Client: A methionine in a loop of my target, a transcriptional regulator, sits at the heart of this site. What does my antibody Fv put around it?

The target is: MKTNYVGVVEKIRMLSMYPKMLVRFSLVTQDETINCIVSKYELSNMLLMLPEKSELAVYGHLNKRNQLVIEKMLVRKSLISA

The starting design is: VH: QVQLQESGPGLVKPSETLSLTCTVSGFSLRADQIHWVRQAPGKGLEWLGVIRYDGVTSYNTPFTSRLTISVDTSKNQFSLKLSSVTAADTAVYYCARGLVFAIEHWGQGTLVTVSS VL: EIVLTQSPDFQSVTPKEKVTITCRASQSVSSSLHWYQQKPDQSPKLLIKHASTLESGIPSRFSGSGSGTDFTLTINSLEAEDAATYYCQQGYNGRNTFGQGTKLEIK

A model of the two together, with the target as the first chain:
């Protein structure tokens, strides 16, 4: 089942570069914090270049460890009104 | 602006460990990747490995048993150790900084000769 | 291991000519292919990143194209200072490789 979220990225950490690039981060939404992982090379590199507390829209699926495996993402700056 | 400077002994005896240091300034903590690349005299470039500021590494396959790359973030220093050297390890050694695996800033290189 | 094969190994060229150097990857590297220039007794210098993006400060006579397995570096209207060895490099899978190099001489 695939799901999307919008939130603020925190705690970006690269876990591995080889044999698979693997990056984890937290996505802080208004309701919850989502544990996310990325293995797609281009998305991982985009994450590692992001400014602190960037806003992301993400799309992916949950794995057995309840982590959101990111399939697509888009950097957003000002799409949410308080 | 990024600056990189390699340092270490220019001569190493066969079977010993080659040890180099790279001092880096002008960096980005989350995106910085420090590569080590060598070039034997008259030959092409050979990628040895990469390390991030947080210590995650990747090594070229032939070197996985002999090569260690490490970082001391308190000193902005990266280290390379290559054990059990032979004459085939004689080369100019570069440290270089990259983002997204494009290697953008290169040190001047330091020649290491392996000889009795 | 992703092997990069450059062509030609060596080329002697006349100033103001157009020069084309190719790089072929043994498997797809998407756009993760970068080009470097190295002059004698100097460190390599990045020219083109991500197949086609010109690095800041590099003259516009340099350009890159390609994706997947076939890539090209082009020098329009070659100048004398372009005499150098040129390398392609892939950064796709966290174990980078370089091509064997292409030496250009001016004559």
């Amino acid at each position: 089942m695939k799901t999307n979220y919008v939130g603020v990225v925190e705690k970006i950490r690269m876990l591995s570069m080889y044999p698979k690039m693997l990056v984890r981060f937290s996505l802080v939404t208004q309701d919850e914090t989502i544990n996310c992982i990325v293995s797609k090379y281009e998305l991982s590199n985009m994450l590692l270049m992001l400014p602190e507390k960037s806003e992301l829209a993400v799309y992916g699926h949950l794995n057995k460890r309840n982590q959101l495996v990111i399939e697509k993402m888009l950097v957003r700056k000002s799409l949410i009104s308080a | 602006q990024v600056q990189l400077q390699e340092s270490g002994p220019g001569l190493v005896k066969p079977s010993e460990t080659l040890s180099l240091t790279c001092t880096v300034s002008g960096f980005s903590l989350r995106a910085d990747q420090i590569h080590w690349v060598r070039q034997a005299p008259g030959k092409g470039l050979e990628w040895l490995g990469v390390i991030r500021y947080d210590g995650v590494t990747s090594y070229n396959t032939p070197f996985t048993s002999r090569l260690t790359i490490s970082v001391d973030t308190s000193k902005n220093q990266f280290s390379l150790k290559l054990s059990s050297v032979t004459a085939a390890d004689t080369a100019v050694y570069y440290c270089a900084r990259g983002l997204v695996f494009a290697i953008e800033h290169w040190g001047q290189g330091t020649l290491v000769t392996v000889s009795s | 291991e992703i092997v990069l094969t450059q062509s030609p190994d060596f080329q002697s060229v006349t100033p103001k000519e157009k020069v084309t150097i190719t790089c072929r990857a043994s498997q797809s590297v998407s756009s993760s292919l970068h080009w470097y220039q190295q002059k004698p007794d100097q460190s390599p210098k990045l020219l083109i990143k991500h197949a086609s993006t010109l690095e800041s400060g590099i003259p516009s006579r340099f350009s890159g194209s390609g994706s997947g397995t076939d890539f090209t570096l082009t020098i329009n209207s070659l100048e004398a200072e372009d005499a150098a060895t040129y390398y392609c490099q892939q950064g796709y899978n966290g174990r980078n490789t370089f091509g064997q190099g292409t030496k250009l001489e001016i004559k």

Consultant: That is target Met17, surrounded by heavy Val50, Val56, Ser58 and Phe101, with each chain numbered sequentially rather than by an antibody scheme. The structures here are computed, so every effect on binding is a prediction, not a measurement.

Client: What does heavy V56F do?

Consultant: Predicted affinity is lower than for the start. Heavy Val56, in CDR-H2, rests against target Ser16 and Met17, and with phenylalanine the complex has no reliable pose. The ring may be too bulky there.

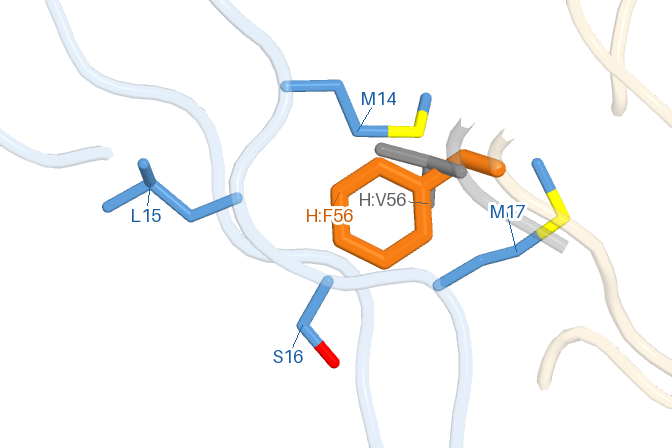
Heavy V56F beside target Ser16 and Met17, with the old side chain gray, the new one orange and target residues blue. These views use one predicted model apiece and draw its polar contacts as dashes; a bond that most other predictions lack is treated as absent in the text.

Client: And heavy R52Y with light Y92M?

Consultant: This candidate also has lower predicted affinity. Heavy Arg52 in CDR-H2 lies against target Met14, while light Tyr92 in CDR-L3 grazes target Tyr41. The new contacts are uncertain, and the pair can't tell us which change is responsible.

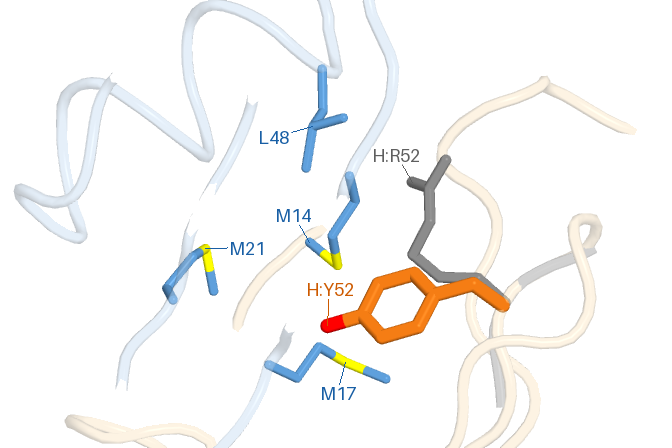
Heavy R52Y, laid onto the earlier pose, near target Met14 and Met17.

Client: What about light Y92M alone?

Consultant: Predicted affinity is lower, and no dependable pose emerges. The tyrosine's faint contact with target Tyr41 hardly explains that. Still, this change is harmful by itself, which leaves the effect of heavy R52Y unknown.

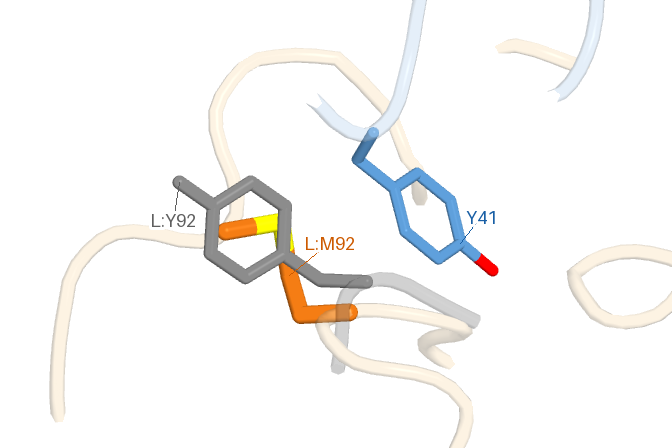
Light Y92M, laid onto the earlier pose, near target Tyr41.

Client: How does heavy R30I fare?

Consultant: It lowers predicted affinity. Heavy Arg30, in CDR-H1, leans on target Ile12 and hydrogen-bonds to the backbone of target Leu50. Isoleucine can't be placed with confidence, and its side chain cannot donate that bond, a likely cause of the loss.

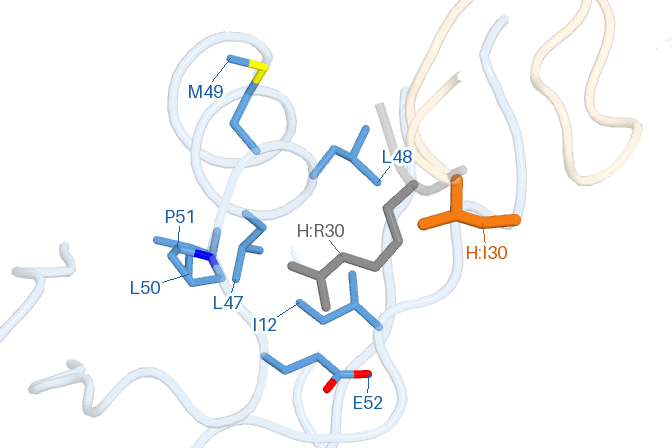
Heavy R30I, superimposed on the earlier pose, near target Ile12 and Leu50.

Client: Suppose heavy V56Y comes with light R95F?

Consultant: Predicted affinity is lower, so the start remains the running best. A ring replaces the compact valine beside target Ser16 and Met17, and CDR-L3 loses an arginine that both touches and hydrogen-bonds to target Tyr18. Either could hurt, and the resulting pose is uncertain.

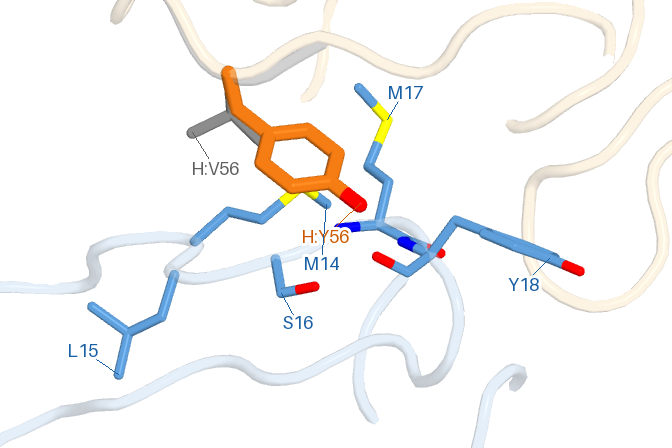
Heavy V56Y, laid onto the earlier pose, along target Met14 to Tyr18.

Client: What happens with heavy T57W?

Consultant: Predicted affinity is higher, and this candidate becomes the running best. Threonine and tryptophan both merely brush target Met17 from CDR-H2, so the contacts don't explain the gain.

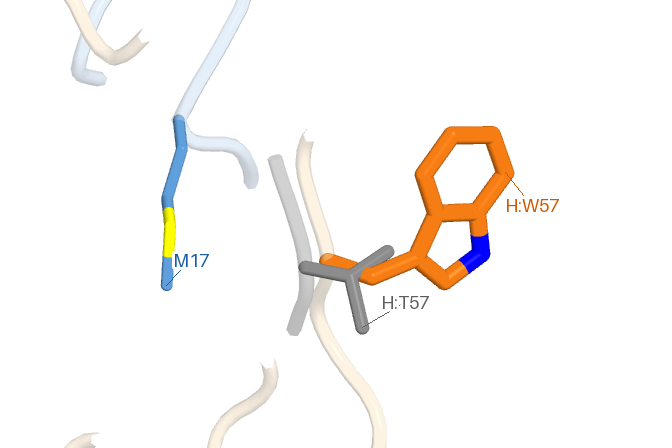
Heavy T57W near target Met17.

Client: And heavy L99M on top of that?

Consultant: Predicted affinity is about the same, so leucine stays. In the running best, this CDR-H3 leucine has no consistent target contact, although it meets target Met49 in the starting design. Methionine does reach Met49, apparently without adding anything useful.

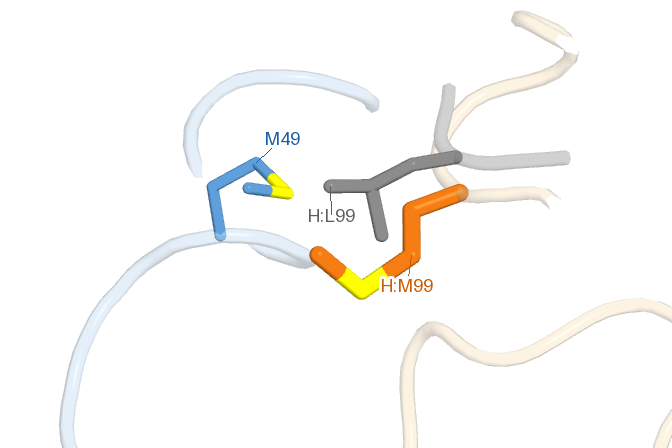
Heavy L99M near target Met49.

Client: How about heavy D54E together with heavy F101W?

Consultant: The pair gives higher predicted affinity, and both changes carry forward. In CDR-H2, the aspartate only skims target Met14, whereas the longer glutamate lies against target Arg13. In CDR-H3, tryptophan keeps phenylalanine's contacts with target Met17 and Met21 and adds target Tyr41. Heavy Val56 also picks up target Leu15. Greater reach may help at both changed positions, but this candidate can't divide the credit.

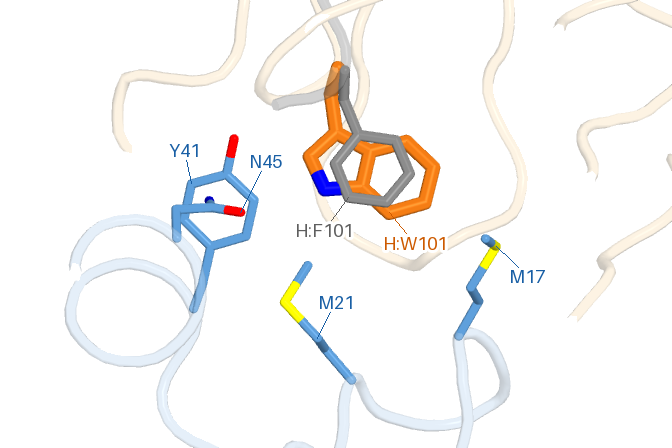
Heavy F101W among target Met17, Met21 and Tyr41.

Client: What does light N93G do?

Consultant: It leaves predicted affinity essentially unchanged and isn't kept. The CDR-L3 asparagine sits at the fringe of target Met17, Tyr18 and Pro19. Glycine is similarly peripheral, adding only a glancing contact with target Tyr41.

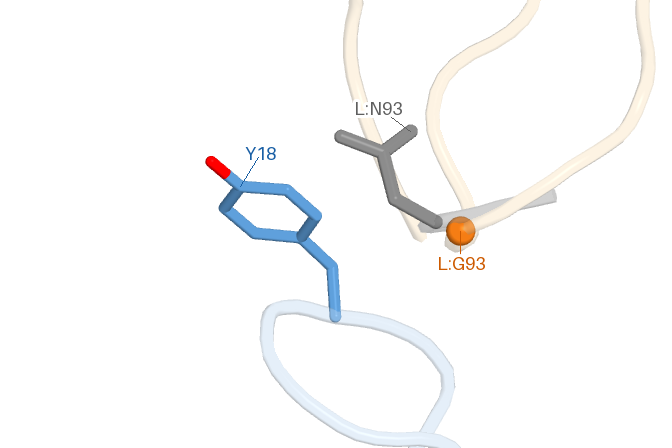
Light N93G near target Tyr18.

Client: And light S32Y?

Consultant: Predicted affinity is lower than for the running best. Light Ser32, in CDR-L1, nestles against target Tyr41 and hydrogen-bonds to it. Tyrosine instead meets target Asn45 and Met49 and bonds to the backbone of target Met46. Meanwhile, heavy Ala31 loses target Leu48, and heavy Leu99 loses target Met49. The larger side chain seems to win its contacts by disturbing the fit elsewhere.

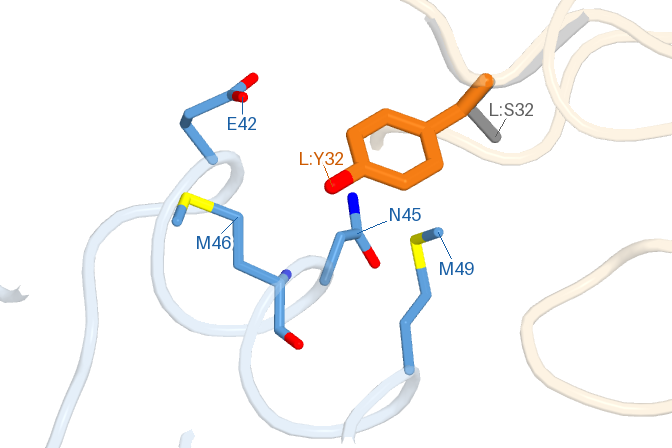
Light S32Y near target Asn45, Met46 and Met49, with the old binder laid onto the new pose.

Client: What comes of heavy Q33F?

Consultant: Much lower predicted affinity. This CDR-H1 glutamine has no lasting contact with the target, yet phenylalanine leaves the complex without a trustworthy pose. No lost contact explains it, though the ring might crowd the neighboring loops.

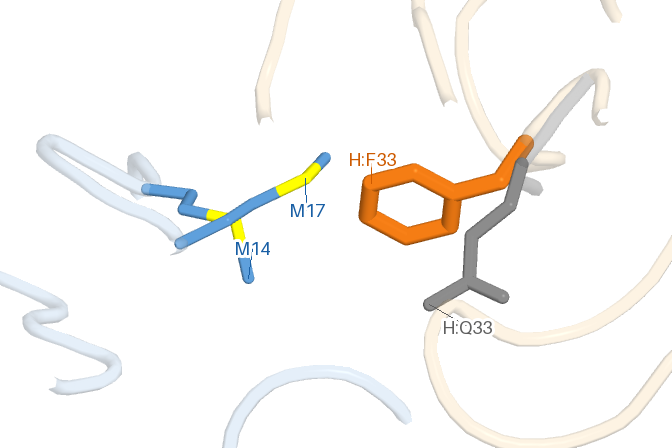
Heavy Q33F, superimposed on the earlier pose, near target Met14 and Met17.

Client: How does heavy L99E compare?

Consultant: Its predicted affinity is lower. Glutamate lies against target Met49, as leucine does in the running best, but heavy Ala31 loses target Leu48. Since methionine is tolerated here, the likely problem is a charge against a hydrophobic stretch of helix.

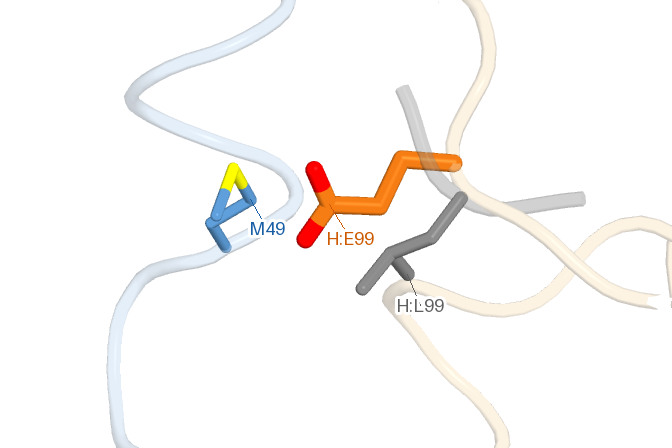
Heavy L99E beside target Met49.

Client: What about heavy R52N?

Consultant: Predicted affinity is much higher, making this the running best. Arginine contacts target Met14 and Met17, while asparagine keeps only Met17. Elsewhere, heavy Arg30 gains a hydrogen bond to the backbone of target Leu48. A shorter, neutral side chain may let the heavy chain settle better onto this methionine-rich surface, even though the residue itself touches less.

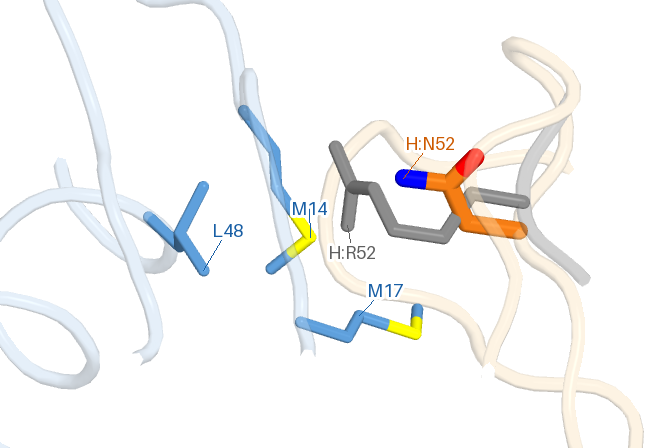
Heavy R52N with target Met14, Met17 and Leu48.

Client: And heavy V100L?

Consultant: Predicted affinity holds about level, so valine stays. Either residue lies against target Asn45 and Met49 from CDR-H3, suggesting that valine already supplies enough hydrophobic surface.

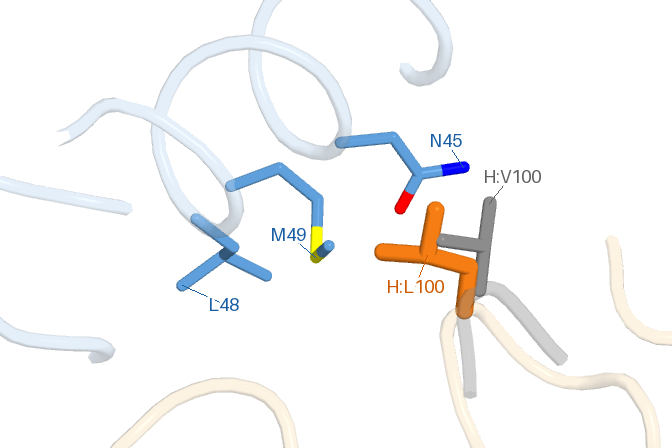
Heavy V100L beside target Asn45 and Met49.

Client: How does light R95K fare?

Consultant: It comes out lower in predicted affinity. Lysine still touches target Tyr18 but loses arginine's hydrogen bond to it. Both are positive, so the reach and bonding geometry of arginine's guanidinium group probably matter beyond its charge.

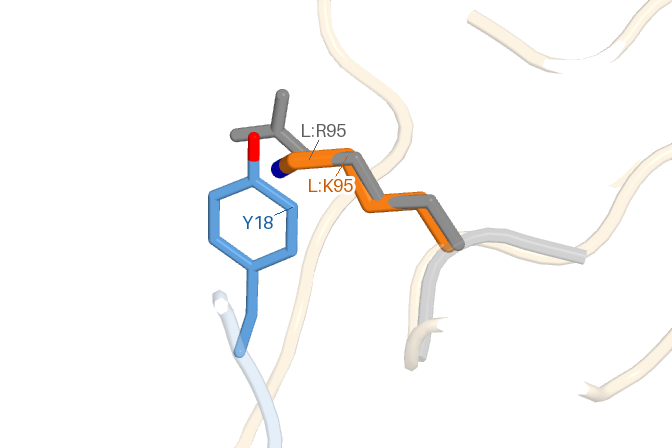
Light R95K beside target Tyr18.

Client: What does light N93G do now that heavy Asn52 is present?

Consultant: Again, predicted affinity hardly moves, and light Asn93 stays. Glycine keeps the faint contacts with target Tyr18 and Pro19 and drops the one with target Met17. This side chain appears to contribute little in either setting.

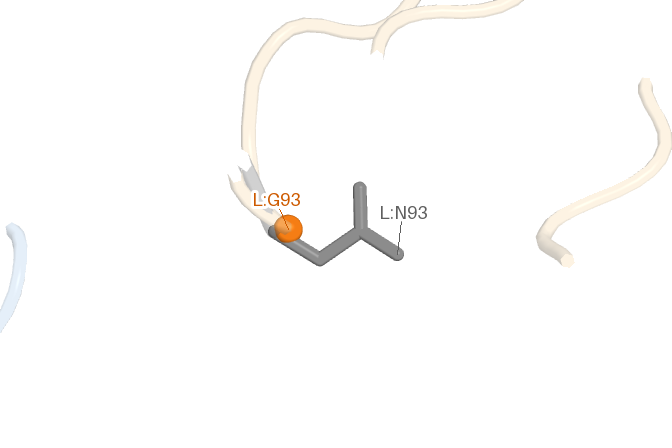
Light N93G, with no target residue close enough to be drawn.

Client: And heavy W101F?

Consultant: Predicted affinity is much lower. Phenylalanine holds on to target Met17 and Met21 but loses target Tyr41. This reversal isolates the tryptophan, whose larger ring system probably bridges the loop methionines and the helix tyrosine. What heavy D54E contributes alone remains unknown.

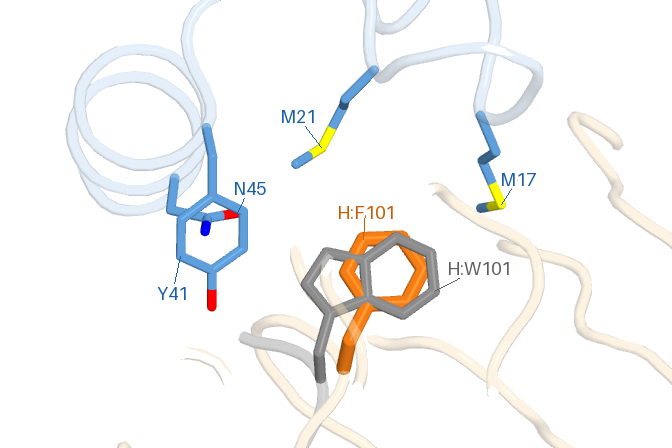
Heavy W101F among target Met17, Met21 and Tyr41.

Client: Which design is best overall?

Consultant: The one carrying heavy R52N, D54E, T57W and F101W. Its predicted affinity is much higher than the start's, and its interface is modeled with confidence.

Its sequence is: VH: QVQLQESGPGLVKPSETLSLTCTVSGFSLRADQIHWVRQAPGKGLEWLGVINYEGVWSYNTPFTSRLTISVDTSKNQFSLKLSSVTAADTAVYYCARGLVWAIEHWGQGTLVTVSS VL: EIVLTQSPDFQSVTPKEKVTITCRASQSVSSSLHWYQQKPDQSPKLLIKHASTLESGIPSRFSGSGSGTDFTLTINSLEAEDAATYYCQQGYNGRNTFGQGTKLEIK

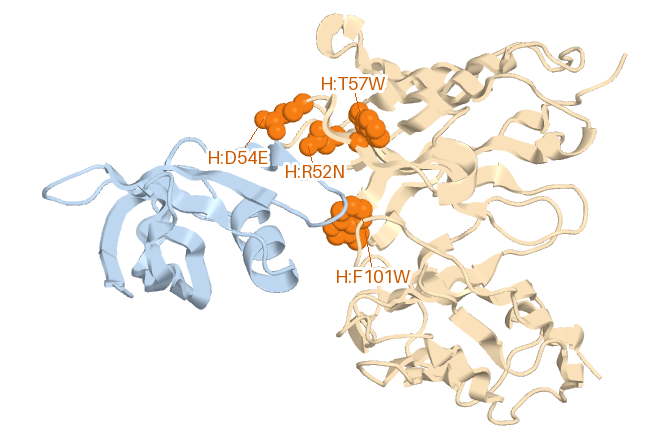
The whole final complex, with the target pale blue, the binder pale orange and side chains that differ from the start as orange spheres.

Client: So what does this target want from a binder?

Consultant: The predictions favor a broad aromatic, tryptophan, at heavy 101, spanning target Met17, Met21 and Tyr41. Elsewhere around Met17 they favor compact side chains: heavy Val50, Asn52, Val56 and Ser58. Heavy 99 and 100 suit moderate hydrophobic residues against target Met49. Heavy Trp57 helps for reasons the contacts don't reveal.

Polar contacts frame that core. Heavy Arg30 bonds to the backbone of target Leu48 and Leu50 and forms a salt bridge with target Glu52. Light Arg95 bonds to target Tyr18, light Ser30 to target Glu42, and light Ser32 to target Tyr41, which light Tyr92 also rests against.

The predictions disfavor aromatic rings at heavy 33, heavy 56 and light 32, a negative charge at heavy 99, and methionine at light 92. They also argue against giving up the arginine hydrogen bonds at heavy 30 and light 95, or shrinking heavy Trp101.